The target was an addiction module toxin of the HicA family, from the Parcubacteria group.

Target sequence: MSNDIKHKDLYLKLGNIKRAEEWLKAAETLNLRICGGGKHPYTIRDPKKPDDNGKGSLIAVIQTTLHKTINQKIFKEILKFGIPEEDIWRALDLL

Starting nanobody, numbered sequentially along the chain: QVQLAESGGGLVQAGGSLRLSCAASGRISRILTMGWFRQAPGKERDFVAGIQWSTGNTYYADSVKGRFTITRDNYKNTLYLQMDSLKPEDTAVYYCKGLFILGGSGSVVDVWGQGTLVTVSS

Co-folded model of the target and the binder:
């Protein structure tokens, strides 16, 4: 059996996330590093790589336009980093 | 809106110390991150140090580790940079930067200060 998403209904509704603030608040709750802004997209990064603004610390890019597919990608990237699925849903205030 | 006001820059001899301050004001719901960047003449603006506001986790560029210390006063919404063992290559305009969630709207804003000049003489 695959290690797919347990909360498939929530996953299919990720298109409801419209604003970067929702991901940034979640990242803060998950104790992940937040970088970027201004001319650059916001990024979520590994907090254990404190001096790396390069690709080595990157978990996810918070795209300027947020829609279902982009939000699903961000969710999977945070999951791949090793955050438990339920913790991600709680950080988004969806569980 | 949110405004950032830096202070504490000046002229100092090599080996000396300075303390920069950056006060955030305005309609702030949350401070997400704050940090310091610097720009030497003819160069790009480089990251110096940052702090994740809620956790207090700190981040430093390799060039300043062990010499600079970033701290915050959560009550005053003020960021500090203690700069010790200053070198001529630390000469730059130092900018405070912050990422905030606004009160009222809940929008994220990215704010820069006007900068404060640090000159380190030989």
């Amino acid at each position: 059996m695959s290690n797919d998403i347990k909360h498939k209904d929530l996953y299919l509704k990720l298109g409801n996330i419209k604003r970067a603030e929702e991901w940034l608040k979640a990242a803060e709750t998950l104790n992940l590093r937040i970088c970027g802004g201004g001319k650059h997209p916001y990024t979520i990064r590994d907090p254990k790589k404190p001096d790396d603004n390069g690709k080595g610390s990157l978990i996810a890019v918070i795209q300027t336009t947020l829609h279902k597919t982009i939000n699903q990608k961000i969710f999977k990237e945070i999951l791949k980093f090793g955050i438990p699925e339920e913790d991600i849903w709680r950080a988004l205030d969806l569980l | 809106q949110v405004q950032l006001a830096e202070s504490g820059g000046g002229l100092v001899q090599a080996g000396g110390s300075l303390r920069l301050s950056c006060a955030a004001s305005g309609r702030i719901s949350r401070i997400l991150t704050m940090g310091w960047f610097r720009q030497a003449p003819g160069k790009e603006r480089d990251f110096v140090a940052g702090i994740q506001w809620s956790t207090g986790n700190t981040y430093y560029a390799d060039s300043v580790k062990g010499r600079f210390t970033i701290t915050r006063d959560n009550y005053k919404n003020t960021l500090y940079l203690q700069m010790d063992s200053l070198k001529p290559e630390d000469t730059a305009v130092y900018y405070c930067k912050g990422l905030f969630i606004l009160g009222g709207s809940g929008s994220v804003v990215d704010v820069w200060g006007q900068g404060t000049l640090v000159t380190v003489s030989s």

All structures and effects described here came from computation, and none was measured by experiment.

## Trial 1: T33S

The CDR1 swap T33S greatly weakened predicted binding. Thr33 had rested against the target's Ile34, whereas the serine variant could not be placed reliably on the target. Serine lacks threonine's methyl group, which probably supplied a useful nonpolar contact.

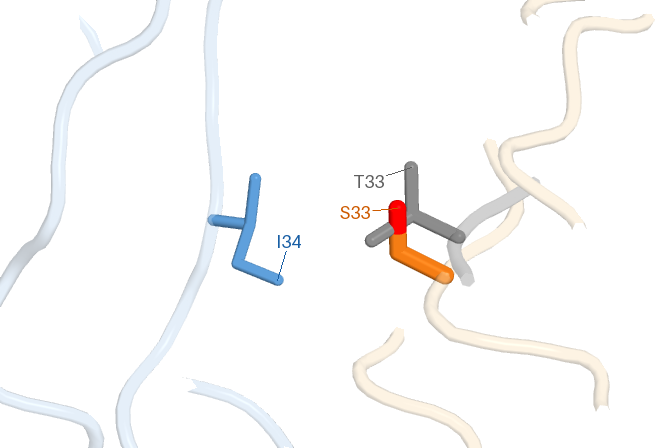
T33S beside target Ile34, with the old side chain gray, the new one orange and the target blue. Throughout, dashed lines are the polar contacts of just the one model drawn; the text counts only contacts that most of the models share.

## Trial 2: I31L and Y59N

With I31L in CDR1 and Y59N in CDR2, the nanobody badly underperformed in silico. Ile31 had only grazed the target's Glu28, but Tyr59 had lain against target Arg33 and Pro50. No dependable binding mode emerged. Losing the broad aromatic ring seemed the likelier cause, although the swaps were not separated.

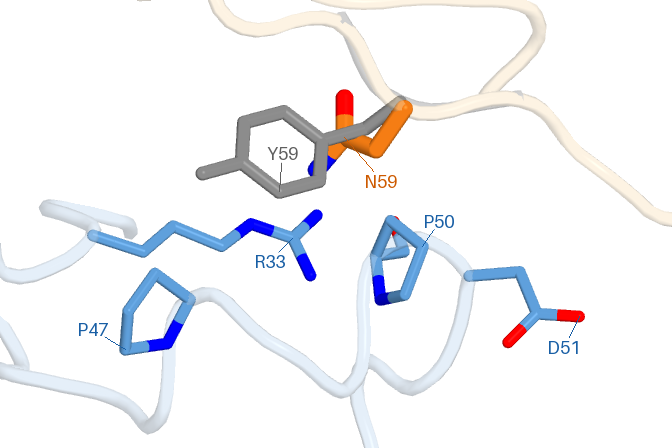
Y59N laid onto the parent's pose, near target Arg33, Pro47 and Pro50.

## Trial 3: V108L and D110F

Combining V108L and D110F in CDR3 made predicted binding much weaker. Val108 had nestled among target Glu21, Leu24 and Tyr42, while Asp110 had touched target Gly37 and hydrogen-bonded to the Gly38 backbone. The variant's placement was uncertain, and either larger side chain might have crowded the interface.

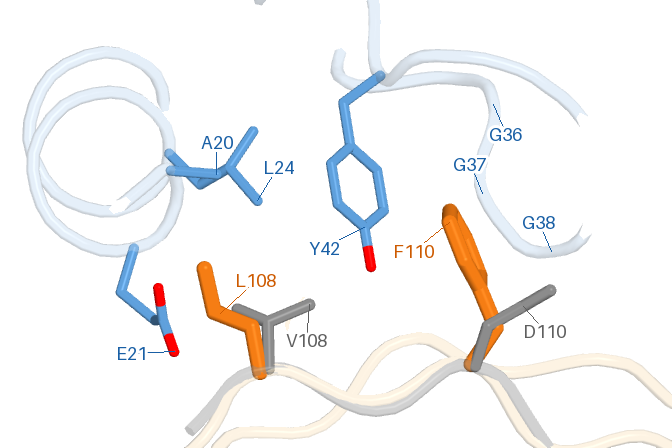
V108L and D110F laid onto the parent's pose, near target Leu24, Gly37, Gly38 and Tyr42.

## Trial 4: S54N and T55N

The CDR2 pair S54N and T55N outperformed the starting design in silico by a wide margin. Ser54 had hydrogen-bonded to the target's Glu28, and Asn54 bonded to that residue's backbone. Thr55 had merely brushed target Asn31, but Asn55 formed a hydrogen bond with it. The longer amides, able to both donate and accept hydrogen bonds, apparently suited this polar patch. This variant became the parent sequence.

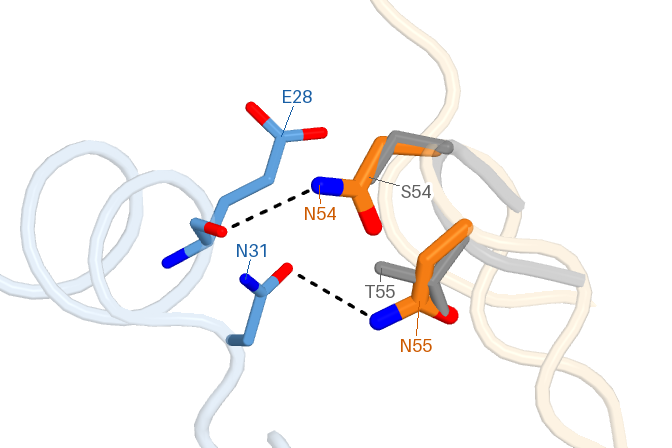
S54N and T55N beside target Glu28 and Asn31.

## Trial 5: L32F

L32F in CDR1 left predicted binding essentially unchanged. The binder's Leu32 had contacted target Leu24 and Ile34, and phenylalanine additionally reached Lys25 and Glu28. Binder Arg30, however, now lay near the like-charged target Lys25, perhaps offsetting the wider contact. The swap was not kept.

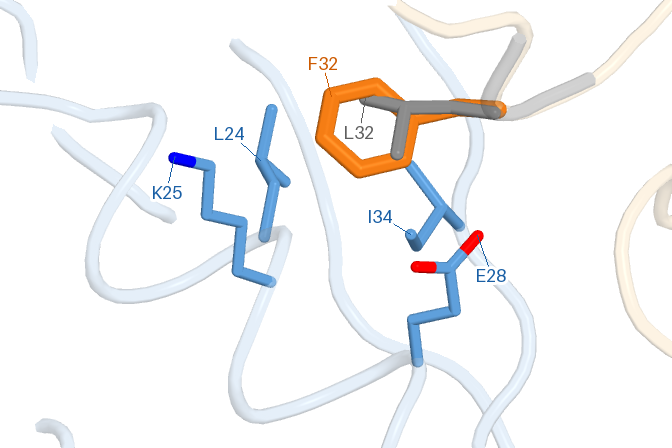
L32F among target Leu24, Lys25, Glu28 and Ile34.

## Trial 6: S105V

After S105V in CDR3, the design performed about as well in silico as the parent sequence, which was retained. Serine and valine both hydrogen-bonded to target Arg19 through their backbone, which probably explained why the side chain mattered little.

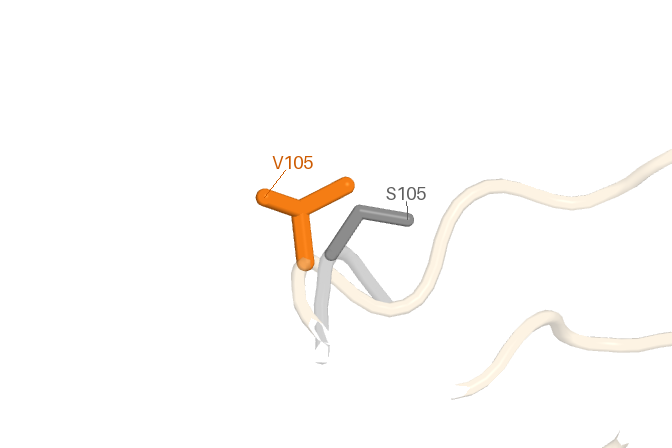
S105V, with no target residue close enough to be drawn.

## Trial 7: R30G and S105R

Predicted binding was far weaker with R30G in CDR1 and S105R in CDR3. Arg30 had leaned on target Lys25 and formed a salt bridge with Glu28, whereas glycine made no lasting contact. Arg105 kept the backbone bond to target Arg19. Removing the side chain at position 30 was the more evident loss, though the added charge at 105 may also have hurt.

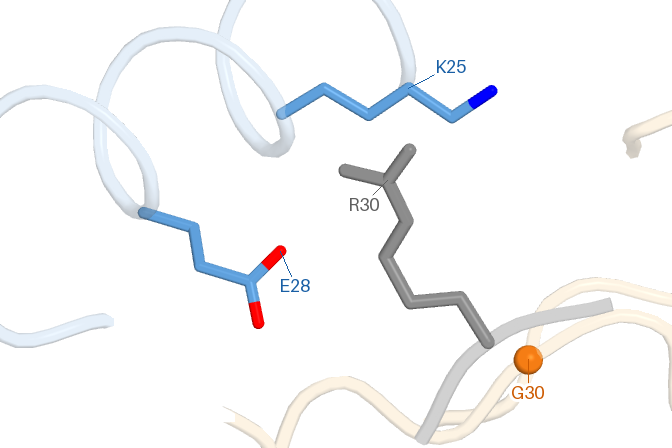
R30G beside target Lys25 and Glu28.

## Trial 8: Q52W and L99M

Q52W in CDR2, together with L99M in CDR3, underperformed severely in silico. Gln52 had hydrogen-bonded to the backbone of the target's Leu32, and Leu99 had contacted target Tyr42. No credible complex was obtained. Tryptophan was perhaps too bulky to replace an amide so near the target backbone, but methionine could have contributed.

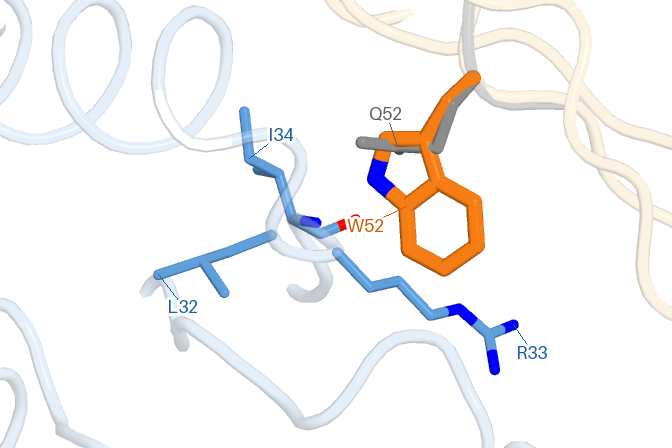
Q52W laid onto the parent's pose, near target Leu32, Arg33 and Ile34.

## Trial 9: I31L and Y59R

Pairing I31L with Y59R sharply weakened predicted binding. Leu31, like isoleucine, scarcely reached target Glu28. Tyr59 had lain against target Arg33 and Pro47, hydrogen-bonding to the proline's backbone. Arg59 gained a salt bridge with target Asp52, but lost Pro47 and brought positive charge beside Arg33. Binder Thr33 also lost its contact with target Ile34. The new salt bridge apparently could not repay these costs.

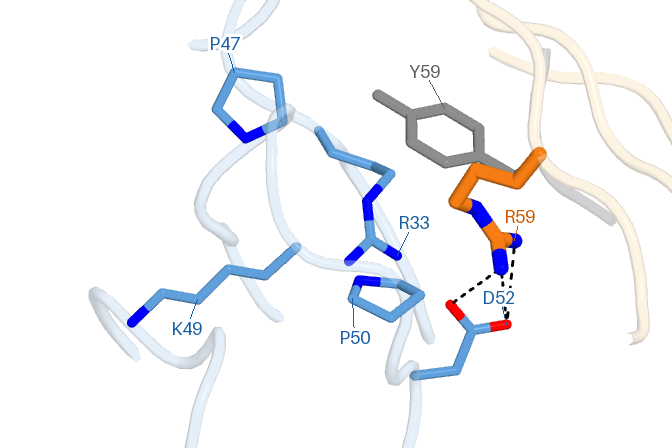
Y59R near target Arg33, Pro47 and Asp52.

## Trial 10: V108L and D110A

With V108L and D110A, predicted binding was stronger. Leu108 kept valine's contacts with target Glu21, Leu24 and Tyr42, though not its backbone bond to Glu21. Ala110 touched target Gly37, as aspartate had. Leucine may have filled its site more fully, and alanine avoided a charge against the glycine loop. In hindsight, Phe110 became the likelier problem in trial 3, although that trial had a different parent. Both swaps entered the parent sequence.

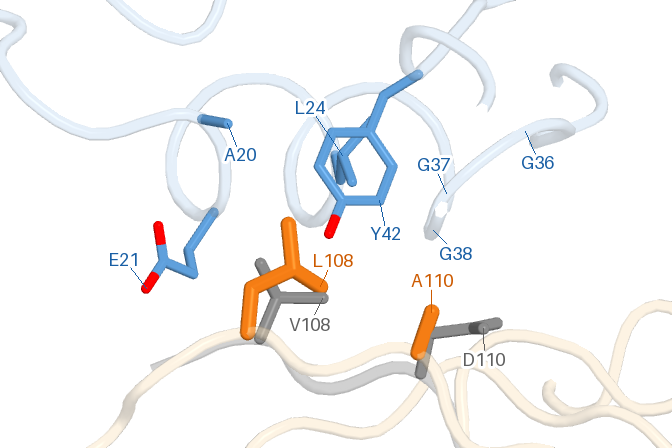
V108L and D110A near target Glu21, Leu24, Gly37 and Tyr42.

## Trial 11: I31E and G106N

A variant carrying I31E in CDR1 and G106N in CDR3 underperformed heavily in silico. Glu31 lost isoleucine's faint contact with target Glu28, and Asn106 lost glycine's backbone bond to target Arg19. The binder shifted, separating its Thr33 from target Ile34. Repulsion between the glutamates, or the loss of glycine's flexibility, could have been responsible.

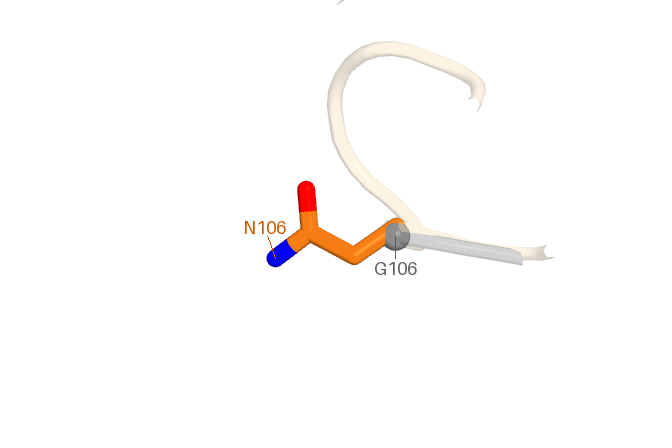
G106N with the old binder laid onto the new pose and no target residue close enough to be drawn.

## Trial 12: L108D

The single swap L108D made predicted binding far weaker. Leu108 had sat among target Glu21, Leu24 and Tyr42, and with aspartate the complex was no longer well defined. A carboxylate was presumably costly to bury in this largely nonpolar site, especially beside Glu21.

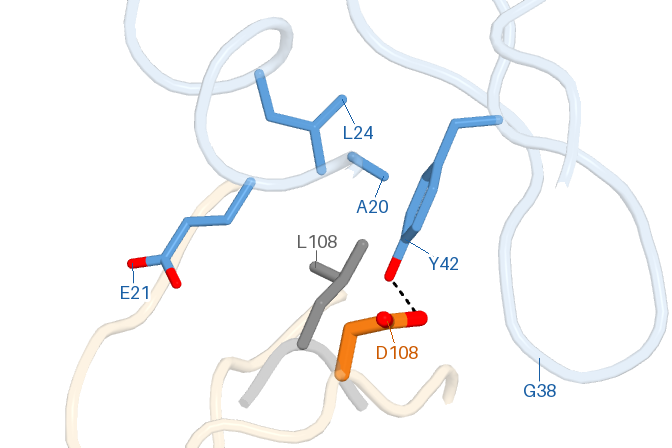
L108D among target Glu21, Leu24 and Tyr42.

## Trial 13: Y59E

Y59E underperformed the parent sequence in silico by a large margin. Tyrosine had contacted target Arg33 and Pro47, while glutamate yielded no trustworthy placement. A charge complementary to Arg33 thus seemed a poor substitute for the ring and its hydroxyl.

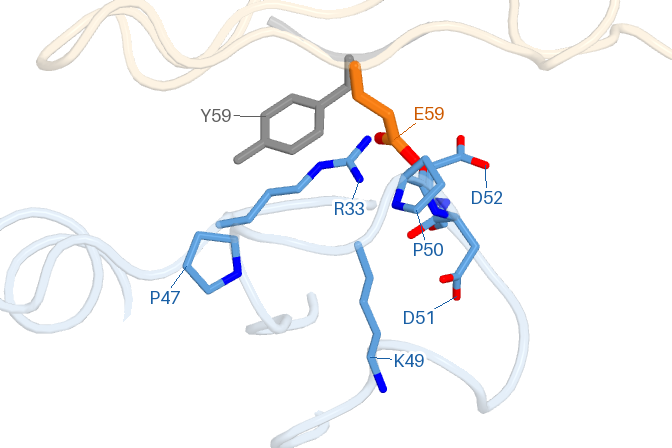
Y59E laid onto the parent's pose, near target Arg33, Pro47, Asp51 and Asp52.

## Trial 14: N54D

Predicted binding became much weaker with N54D. Asn54 had rested against target Glu28, and the aspartate variant found no convincing binding mode. Because the side chains are nearly identical in shape, the likely cause was a negative charge facing the glutamate, where serine and asparagine had been neutral hydrogen-bond donors.

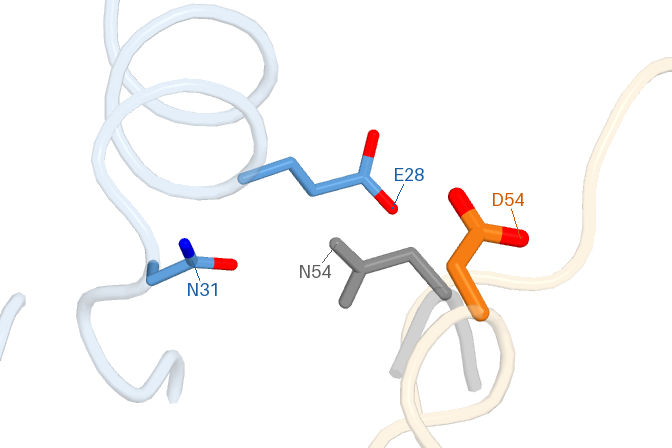
N54D laid onto the parent's pose, near target Glu28 and Asn31.

## Trial 15: Y59F and S107Y

Together, Y59F and the CDR3 swap S107Y substantially underperformed in silico, leaving the binder's position uncertain. Phenylalanine kept the ring but lacked the hydroxyl available for Tyr59's bond to the target Pro47 backbone. Ser107 had only skimmed target Arg19 and Glu21, and tyrosine added considerable bulk. Either swap could have done the damage.

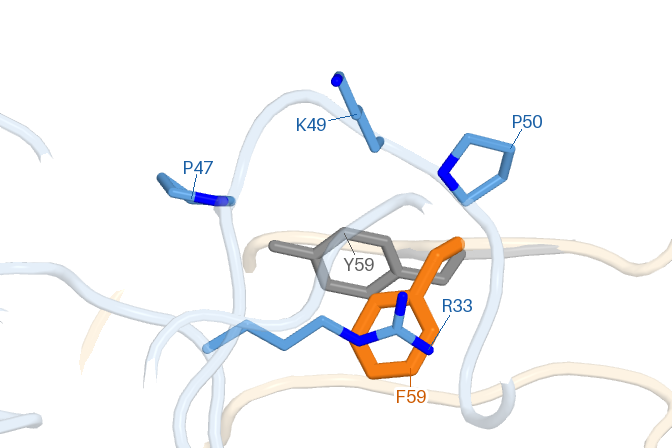
Y59F laid onto the parent's pose, near target Arg33 and Pro47.

## Trial 16: R30Y

R30Y strengthened predicted binding. Arg30 had formed a salt bridge with target Glu28, but at the price of sitting beside the positive Lys25. Tyr30 still lay against Lys25 and hydrogen-bonded to Glu28, so it probably relieved the repulsion while serving both partners, as glycine could not. The swap joined the parent sequence.

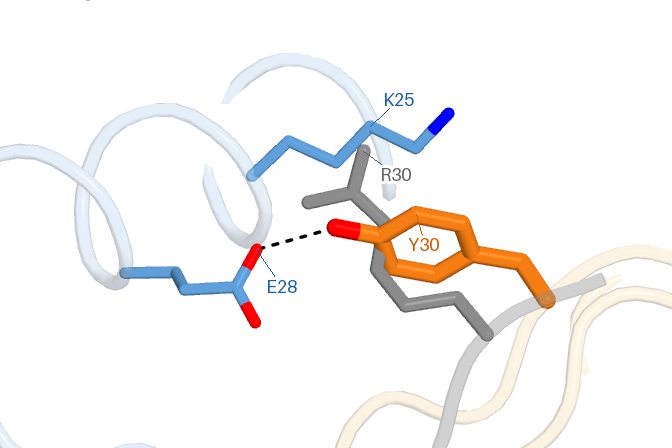
R30Y beside target Lys25 and Glu28.

## Trial 17: L32F and L99I

The combination of L32F and L99I outperformed the parent sequence in silico. The binder's Leu32 had contacted only target Leu24, whereas Phe32 also reached Glu21, Lys25 and Ile34. Ile99 kept leucine's contact with target Tyr42 and added Cys35. Since L32F alone had made little difference in trial 5, the gain may have come from Ile99, or from phenylalanine fitting better in the altered parent. Both swaps were carried forward.

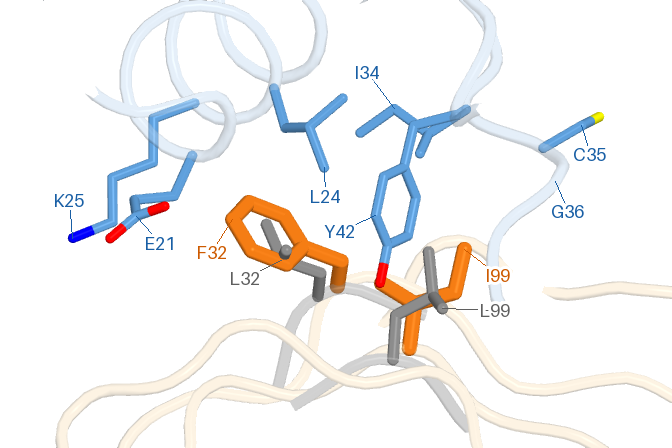
L32F and L99I among target Leu24, Lys25, Ile34, Cys35 and Tyr42.

## Trial 18: N57D and I99T

N57D in CDR2 and I99T in CDR3 left predicted binding far weaker. Asn57 had hydrogen-bonded to target Asn31, but aspartate held no stable contact. The binder adopted a different pose, in which Thr99 bonded to target Glu28 instead of meeting Cys35 and Tyr42. Losing either the amide or the nonpolar contact could have dislodged it.

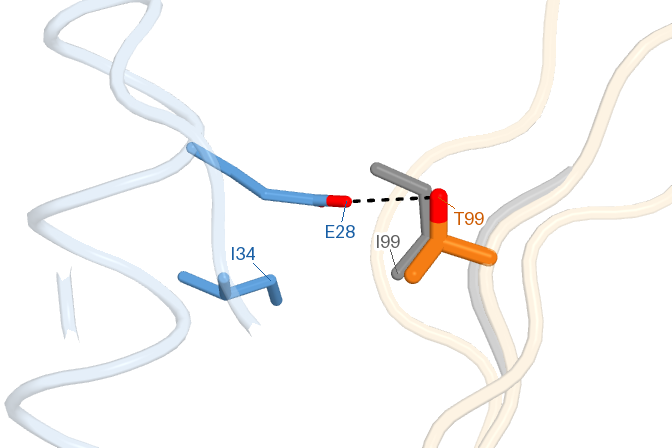
I99T near target Glu28 and Ile34, with the old binder laid onto the new pose.

## What the target favored

The best design came from trial 17 and carried R30Y, L32F, S54N, T55N, L99I, V108L and D110A. Its interface was modelled with confidence, and its predicted binding was far stronger than that of the starting nanobody.

Final sequence: QVQLAESGGGLVQAGGSLRLSCAASGRISYIFTMGWFRQAPGKERDFVAGIQWNNGNTYYADSVKGRFTITRDNYKNTLYLQMDSLKPEDTAVYYCKGIFILGGSGSLVAVWGQGTLVTVSS

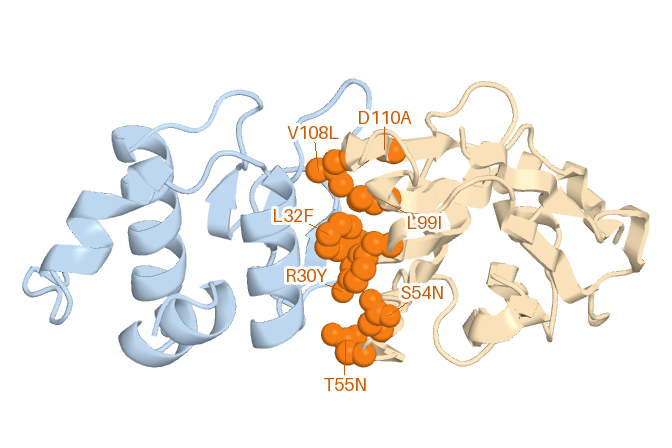
The final complex, with the target pale blue, the binder pale orange and side chains that differ from the start as orange spheres.

The predictions favored nonpolar side chains at binder positions 32, 99 and 108, covering the target's Leu24, Ile34, Cys35 and Tyr42, with small Ala110 against its glycine loop. Around target Glu28 and Asn31 they favored neutral hydrogen-bonding groups: Tyr30, which also lay comfortably beside target Lys25, and the CDR2 asparagines. Binder Thr33, Gln52 and Tyr59 appeared worth preserving along the target's Leu32 to Ile34 segment and near Pro47, although several swaps there were tested only in pairs.

The clearest things to avoid were acidic side chains at 54, 59 and 108, and trimming Thr33 to serine. Paired swaps also cautioned against bulky rings at 52 and 110. Overall, the predictions favored close nonpolar fit and uncharged hydrogen bonds over salt bridges placed beside a like charge.